Interviewer: The target is an MPN domain-containing protein from a Thermoanaerobaculia bacterium: MLAAREIACRLAKEAILDRELLDRPAAVSGYLALRYGRTEQEVMGVLFLDVRSRLIGEMEIYRGTIHRLSVEPRAILKSALLRGAWGFILFHSHGSGDPAPSPEDLEFTRRVAEAADLMEIRLIDHIIFTPSGGFVSLQQRGAW

The starting minibinder has 74 residues: SEARDRREFQGAFDRMVALMERAAREGDLEALVKLYRFGKKFFGEDPLARPLARRYVARFRELLPEAERNHRRR

In silico complex, binder last:
């Protein structure tokens, strides 16, 4: 029946479609927390952007801690290429409540950034978020 | 639809060939080979894209001598 969280999620998604909010990690992380904050499993996904920085697609890569290391950067870039994406935002959640990146997160991000650079598709950010709204922007930390 | 998929593959082909052509002009052999390997797999995986895979391999072969010449000048 009610739908306050659903309405909030829709409004947050609409705000991300506003170009001004795509360069604000806190707004993106707020949307992600609303959308994925009830899941007990880690989720990883991608937001794809066009040349005008508009959101043109979303992709869930996996759910569950055990499959994190099996994610191939090639699959992300393949999807980006077919969608005509010019940039993308990686995201994933830490159910622990601690958004600090693991060494594996940093290495994966580096591999994705390298592939993106080769393909001239911009990795805009990798956002690690938590259900409570804490987050880390790996771009702001200089992870690549 | 099949027609949309063909358009998307053609767009990806044009984009990847342009990247290979730039790498060759700049003499960036490492980038050229990486772009070739990625694109060969990418176009080879889907039957709708296989004709593009053949053209992609052919284009790489055409670009390689130019890339090698330009590499020596770097």
């Amino acid at each position: 029946m009610l739908a306050a969280r659903e309405i909030a999620c829709r409004l947050a998604k609409e705000a991300i479609l506003d170009r001004e909010l795509l360069d604000r990690p806190a707004a993106v992380s707020g949307y992600l927390a609303l959308r994925y904050g009830r899941t007990e499993q880690e989720v990883m996904g991608v937001l794809f952007l066009d040349v005008r920085s508009r959101l043109i697609g979303e992709m869930e890569i996996y759910r569950g801690t055990i499959h994190r290391l099996s994610v191939e950067p090639r699959a992300i870039l393949k999807s980006a290429l077919l969608r005509g994406a010019w940039g993308f935002i990686l995201f994933h959640s830490h159910g622990s409540g601690d958004p600090a990146p693991s060494p594996e997160d940093l290495e994966f991000t580096r591999r994705v950034a390298e592939a993106a650079d080769l393909m001239e598709i911009r990795l805009i950010d990798h956002i690690i978020f938590t259900p409570s709204g804490g987050f880390v922007s790996l771009q702001q930390r200089g992870a690549w | 639809s099949e027609a949309r998929d063909r358009r998307e593959f053609q767009g990806a082909f044009d984009r990847m060939v342009a990247l290979m052509e730039r790498a060759a002009r700049e003499g960036d052999l490492e980038a050229l080979v990486k772009l070739y390997r990625f694109g060969k797999k990418f176009f080879g995986e889907d039957p709708l894209a296989r004709p593009l895979a053949r053209r992609y391999v052919a284009r790489f072969r055409e670009l390689l001598p130019e890339a090698e010449r330009n590499h020596r000048r770097r």

Where do they meet?

Designer: The binder's first two helices cover a hydrophobic patch formed by target L77, L81, L82, L118 and M119, with target R74, K78, E114 and E120 providing a charged rim. Every structure and binding change here is a computational prediction, not an observation. Each step modifies the template, meaning the best design so far.

Interviewer: What comes of R to K at position 15, L to A at 19 and R to Y at 22?

Designer: They tie by the score, so the template stays. Binder K15 trades arginine's contacts with target A85, W86 and I121 for packing against L81 and a hydrogen bond to the E120 backbone. That may offset the packing lost at binder position 19 and the salt bridge lost at 22.

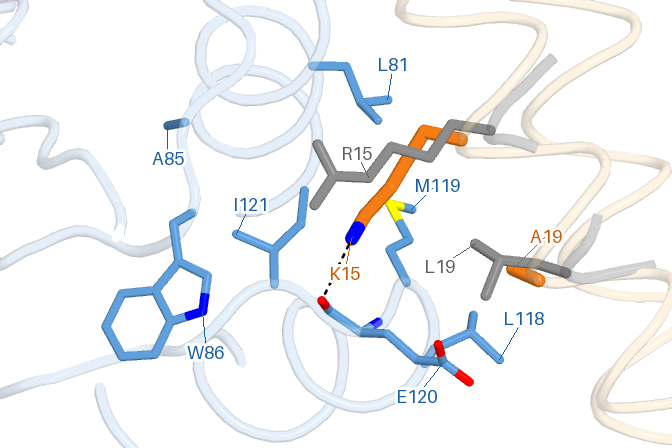
R to K at 15 and L to A at 19 near target L81, M119 and E120, with old side chains gray, new ones orange and target residues blue. Each close-up shows one of several predicted models, with close polar atoms joined by dashes; only those that persist from model to model count as bonds in the text.

Interviewer: And K to R at position 34, L to V at 35 and F to Y at 42?

Designer: That variant is far inferior by the score, and its placement is uncertain. In the template, binder K34 pairs with target E114, binder L35 rests against target L118, and binder F42 covers target K78, L81 and L82. Each substitution looks conservative, and this step cannot separate them.

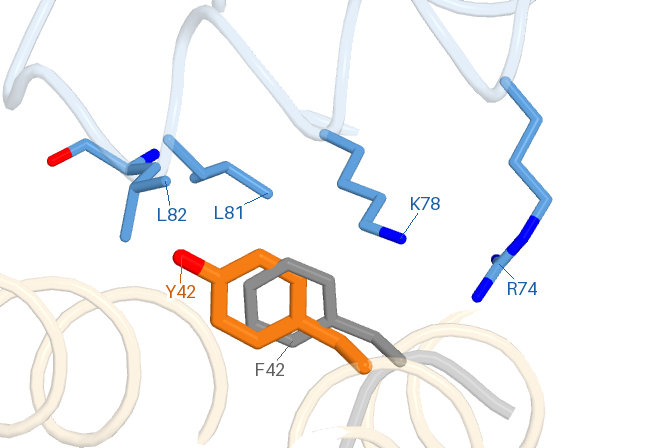
F to Y at 42, with target R74, K78, L81 and L82.

Interviewer: What about R to N at position 15, F to R at 38 and E to Q at 45?

Designer: Far inferior by the score, with no reliable bound arrangement. Binder F38 normally lies against target R74, L77 and M119, so arginine would bring positive charge to a greasy spot beside another arginine. The other substitutions may also hurt, since glutamine cannot keep binder E45's salt bridge to target K78.

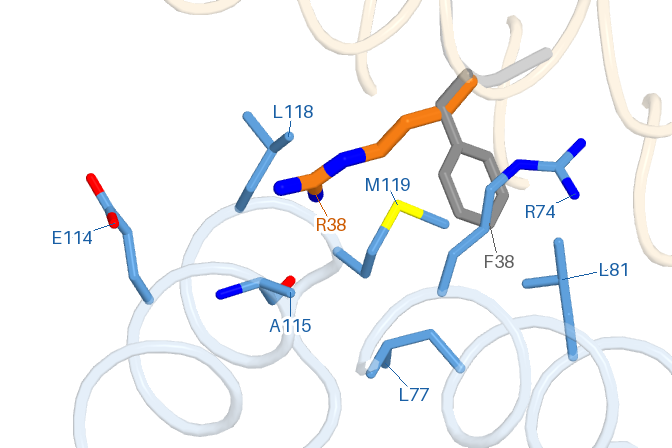
F to R at 38, overlaid on the template's pose, near target R74, L77 and M119.

Interviewer: How about R to M at position 15, K to R at 41 and E to K at 45?

Designer: By the score, the template is far superior. The variant's contacts are unresolved, but binder K45 would face target K78 with a like charge, and methionine lacks the group through which binder R15 hydrogen-bonds to the target's A85 backbone.

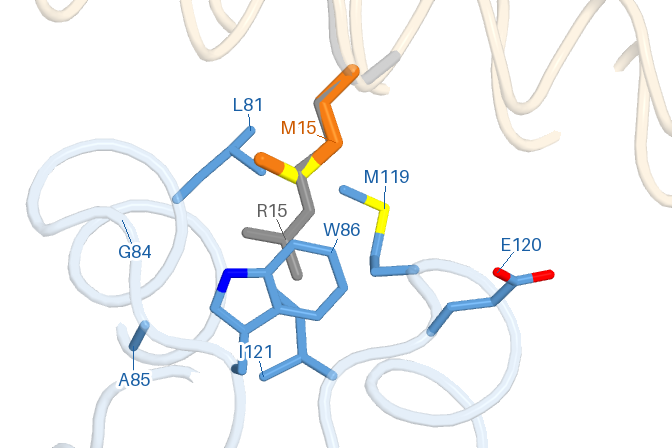
R to M at 15, overlaid on the template's pose, near target A85, W86 and I121.

Interviewer: What does F to Y at position 42 do alone?

Designer: It makes the design far inferior by the score, with no dependable pose. The added hydroxyl may fit poorly beside target L81 and L82, or lose water without finding a partner. This substitution could suffice to explain the second step.

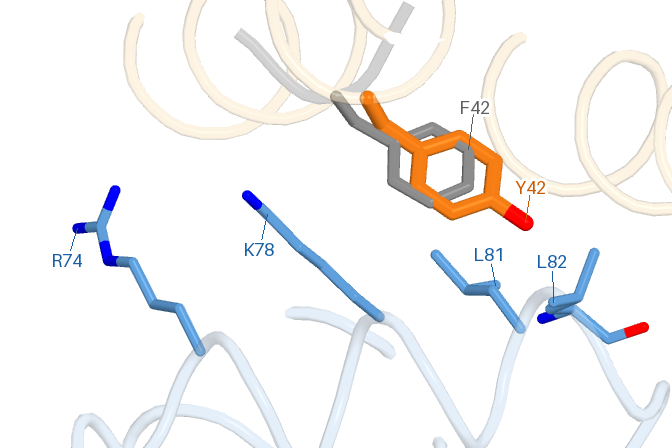
F to Y at 42, beside target K78, L81 and L82.

Interviewer: And R to E at position 15?

Designer: The result is far inferior by the score. The binder cannot be placed with confidence, but glutamate's side chain cannot donate arginine's hydrogen bond to the target's A85 backbone, and nearby target E120 may repel it.

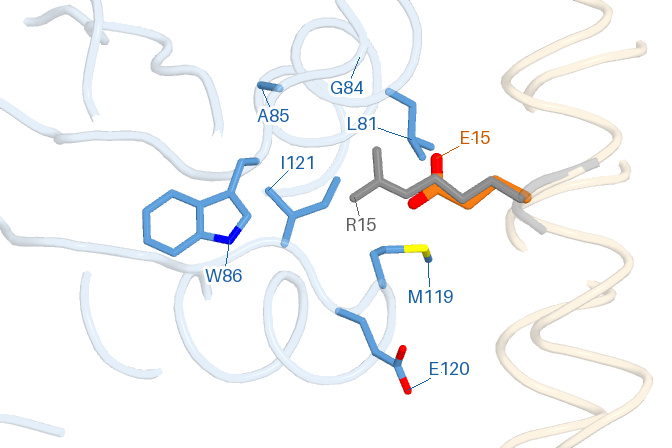
R to E at 15, with target A85, W86 and E120.

Interviewer: What happens with L to E at position 19, L to F at 35 and E to A at 45?

Designer: Together they are far inferior by the score, and no clear pose emerges. Binder L19 lies against target M119 and E120, an unpromising place for an acid. Binder F35 adds bulk beside target L118, and alanine gives up the pairing with target K78. Any of these could contribute.

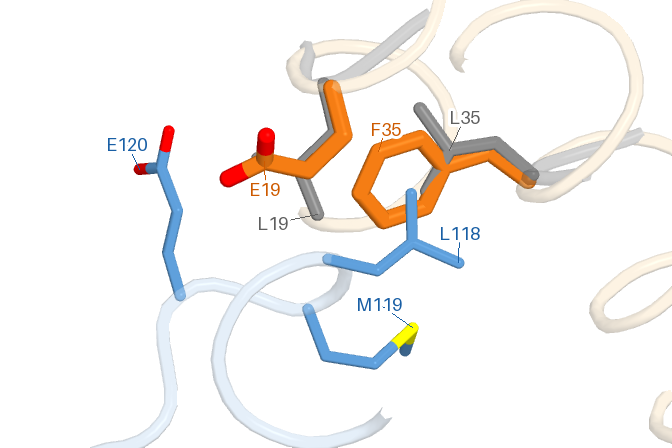
L to E at 19 and L to F at 35, overlaid on the template's pose, near target L118, M119 and E120.

Interviewer: And L to W at position 35?

Designer: It is far inferior by the score. Tryptophan still touches target L118, but the binder shifts, perhaps to accommodate the ring. Binder D5, E8 and F9 gain contacts with target L81 or L82, while binder R15 loses its hold on target A85, W86 and I121. New contacts need not repay what a shift costs.

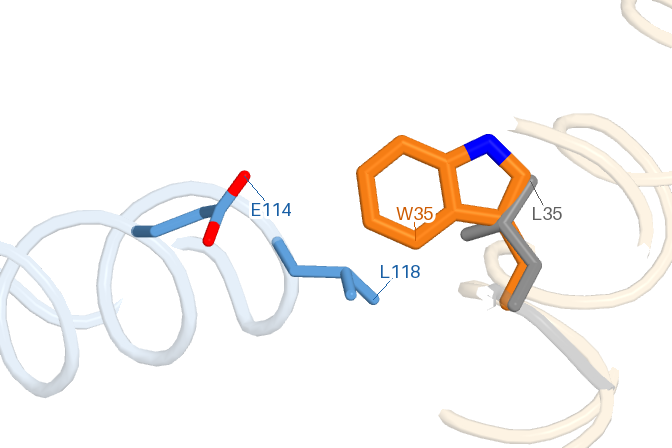
L to W at 35 near target E114 and L118, with the old binder overlaid on the new pose.

Interviewer: How does R to V at position 15 fare?

Designer: Far inferior by the score, with the placement unsettled. Valine is probably too short to reach target W86 and I121 as arginine does, and its side chain offers no hydrogen bond.

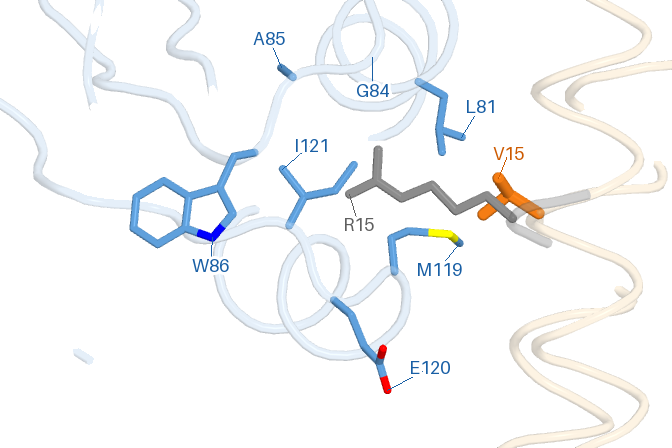
R to V at 15, with target A85, W86 and I121.

Interviewer: And R to M at position 15, by itself?

Designer: This too is far inferior by the score and lacks a trustworthy pose, so length alone seems insufficient. Only lysine has been tolerated here, alongside other substitutions, which suggests this template favors a long, positive hydrogen-bond donor.

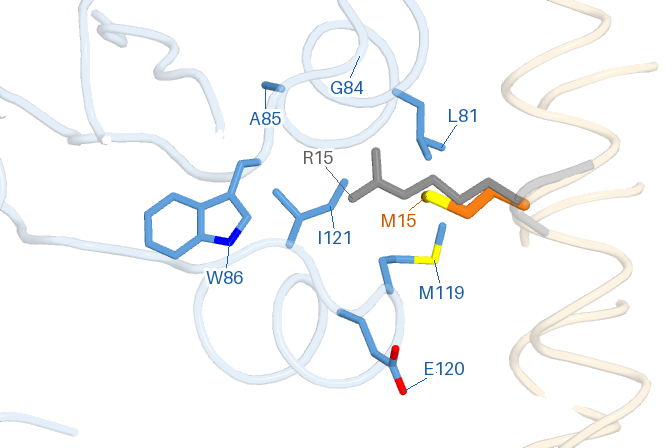
R to M at 15, beside target A85, W86 and E120.

Interviewer: What of R to Q at position 15, R to F at 22 and E to R at 45?

Designer: The template remains far superior by the score. The new contacts are uncertain, but the substitutions remove the charges that pair binder R22 with target E120 and binder E45 with target K78, besides neutralizing position 15.

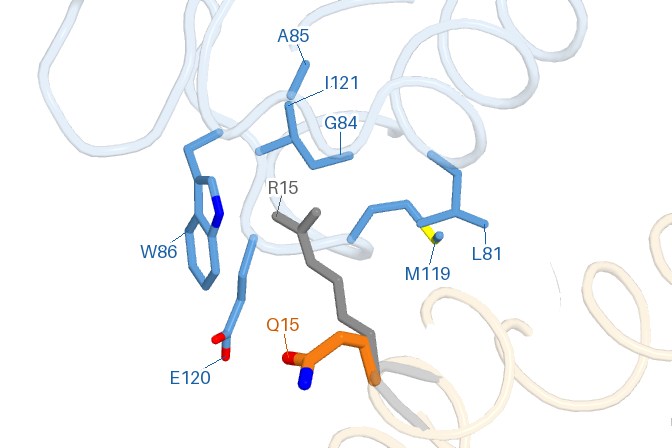
R to Q at 15, overlaid on the template's pose, near target A85, W86 and E120.

Interviewer: What does E to R at position 8 do?

Designer: It is superior by the score and becomes the template. Binder E8 only grazes target L82, whereas R8 packs against it, plausibly because arginine has a longer hydrocarbon stem. In this template, binder E45 forms a salt bridge with target R74, and binder K41 sits close to that same positive charge.

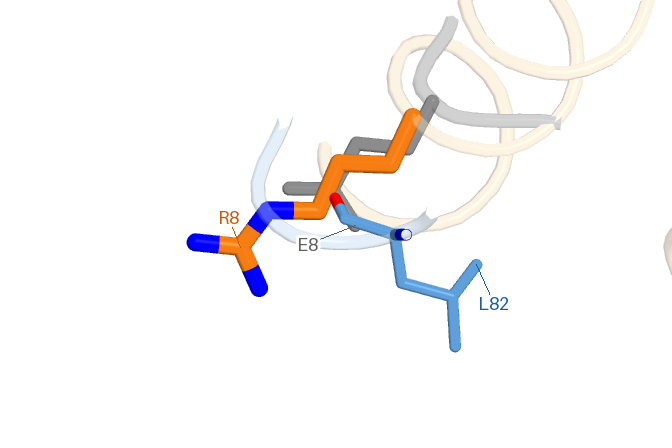
E to R at 8, beside target L82.

Interviewer: And A to L at position 31, R to D at 37 and K to V at 41?

Designer: That combination is inferior by the score. Binder position 31 still only brushes target L118, and 37 has no lasting contact either way. Binder V41 removes a like charge beside target R74 but hardly reaches it, and binder E45's salt bridge to that arginine disappears.

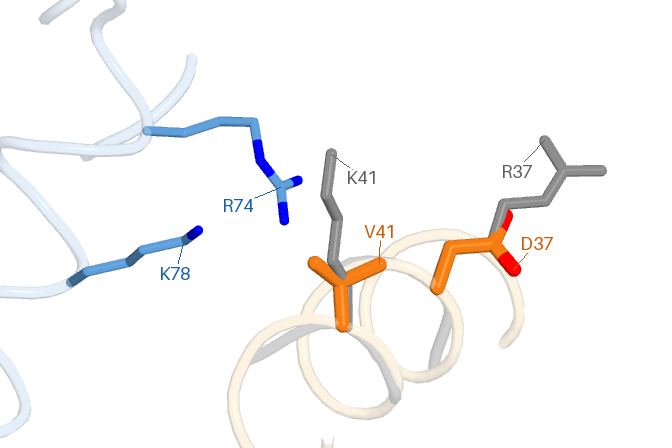
K to V at 41 and R to D at 37, with target R74 and K78.

Interviewer: How about F to V at position 9, A to E at 12 and R to L at 22?

Designer: By the score it is far inferior, with no convincing pose. Binder F9 and A12 normally cover target L82 and L81, so shrinking one and charging the other plausibly spoils hydrophobic packing. Binder L22 also cannot form a salt bridge with target E120.

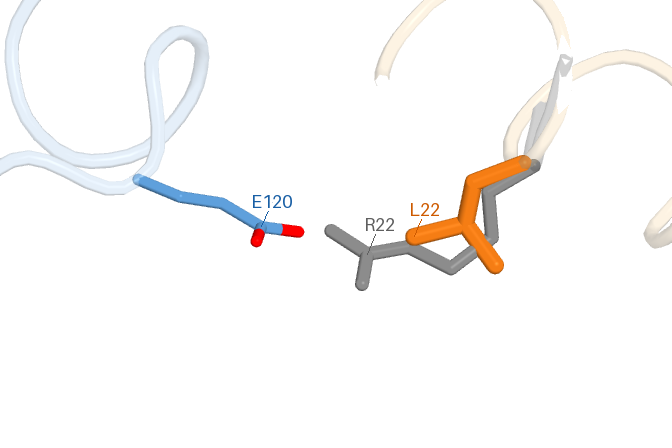
R to L at 22, overlaid on the template's pose, near target E120.

Interviewer: What about K to V at position 41 alone?

Designer: It is about level by the score, and the template stays. Relief from repulsion by target R74 may balance the lost contacts: binder positions 41 and 45 with that arginine, and binder R8 with target L82. The earlier triple's decline therefore seems to involve position 31 or 37, though their contacts do not explain it.

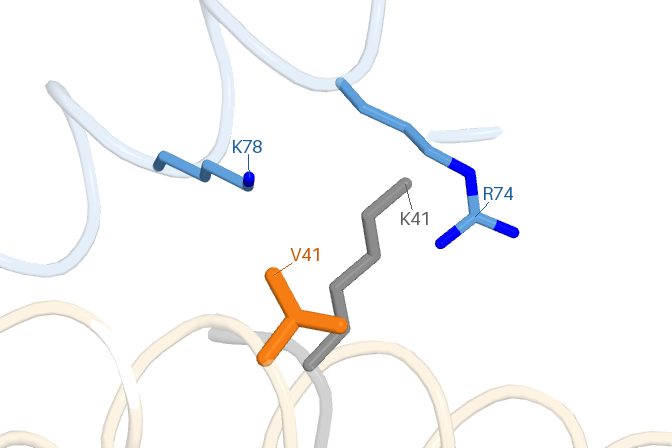
K to V at 41, with target R74 and K78.

Interviewer: And F to R at position 42?

Designer: Far inferior by the score, and the binder's position is unclear. Arginine would replace the ring covering target L81 and L82 with a positive charge near target R74 and K78, probably a double penalty.

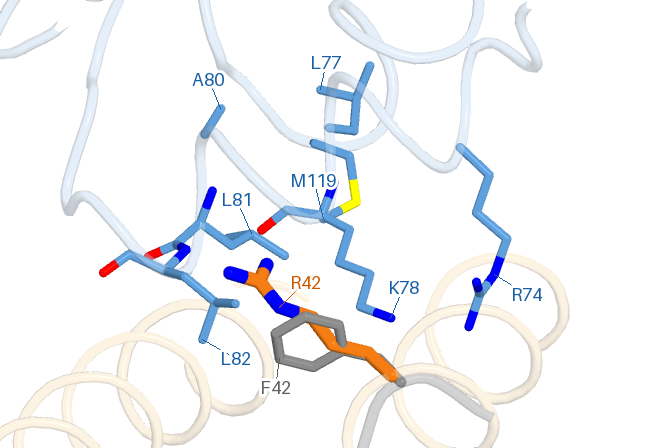
F to R at 42, overlaid on the template's pose, near target R74, K78 and L81.

Interviewer: What follows from F to P at position 42?

Designer: Proline is also far inferior by the score, with no reliable placement. It lacks the ring's reach toward the target's leucines and, having no backbone amide hydrogen, may disturb the binder's second helix.

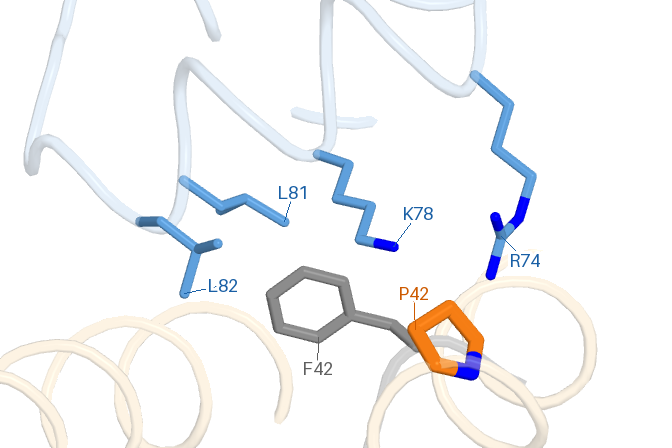
F to P at 42, overlaid on the template's pose, near target K78, L81 and L82.

Interviewer: And F to D at position 42?

Designer: It is inferior by the score, though less severely than the other replacements here. Binder D42 forms a salt bridge with target R74 and still touches K78, but leaves L81 and L82. Complementary charge appears to repay only part of the lost hydrophobic packing.

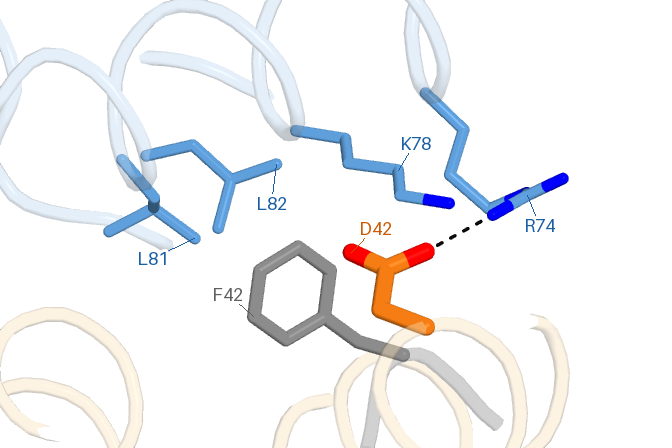
F to D at 42, with target R74, K78, L81 and L82.

Interviewer: What happens with L to R at position 19, K to V at 41 and E to L at 68?

Designer: This variant is superior by the score and becomes the template. Where leucine touched target M119 and E120, binder R19 keeps the E120 contact and hydrogen-bonds to the backbones of target D117 and L118. These lie near a helix end, where free carbonyls typically suit arginine. Binder V41 meets target R74 without a like charge, and binder L68 makes no persistent contact.

The pose also shifts. Binder D5 reaches target L82 and binder R8 adds target L81 and G84, while binder R15 lets go of target A85 and W86, and binder M16 leaves target L81. R19 is a plausible contributor, but no variant isolates it.

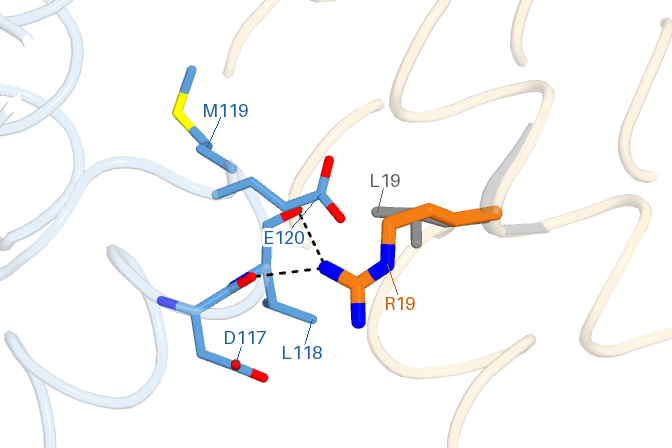
L to R at 19 near target D117, L118 and E120, with the old binder overlaid on the new pose.

Interviewer: Which design is best overall?

Designer: That one, far superior to the start by the score and with a confidently predicted interface. It carries E to R at position 8, L to R at 19, K to V at 41 and E to L at 68: SEARDRRRFQGAFDRMVARMERAAREGDLEALVKLYRFGKVFFGEDPLARPLARRYVARFRELLPEALRNHRRR

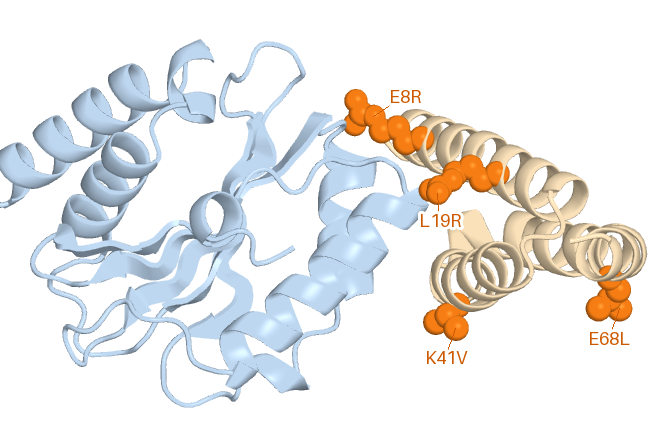
The final complex, with the target pale blue, the binder pale orange and side chains that differ from the start as orange spheres.

Interviewer: So what does this target want from a binder?

Designer: The predictions favor a hydrophobic center, with binder F9, A12, L35, F38 and F42 covering the target's patch of leucines and M119. Phenylalanine at 42 beats every replacement tried, even tyrosine, and leucine suits 35 much better than tryptophan.

Around that center, they favor arginines at binder positions 8 and 19, which both pack and donate hydrogen bonds to the target's backbone. Opposite charges complete the rim: binder K34 with target E114, binder E45 with target R74, and binder D46 with target K78. Binder position 41 accepts lysine or valine.

They argue against charge or proline in the center, and against glutamate, valine or methionine at binder position 15, although that evidence comes from the starting pose and R15 loses its contacts in the final one. Removing the acid at 45 also looks risky, but it is only ever changed alongside other substitutions.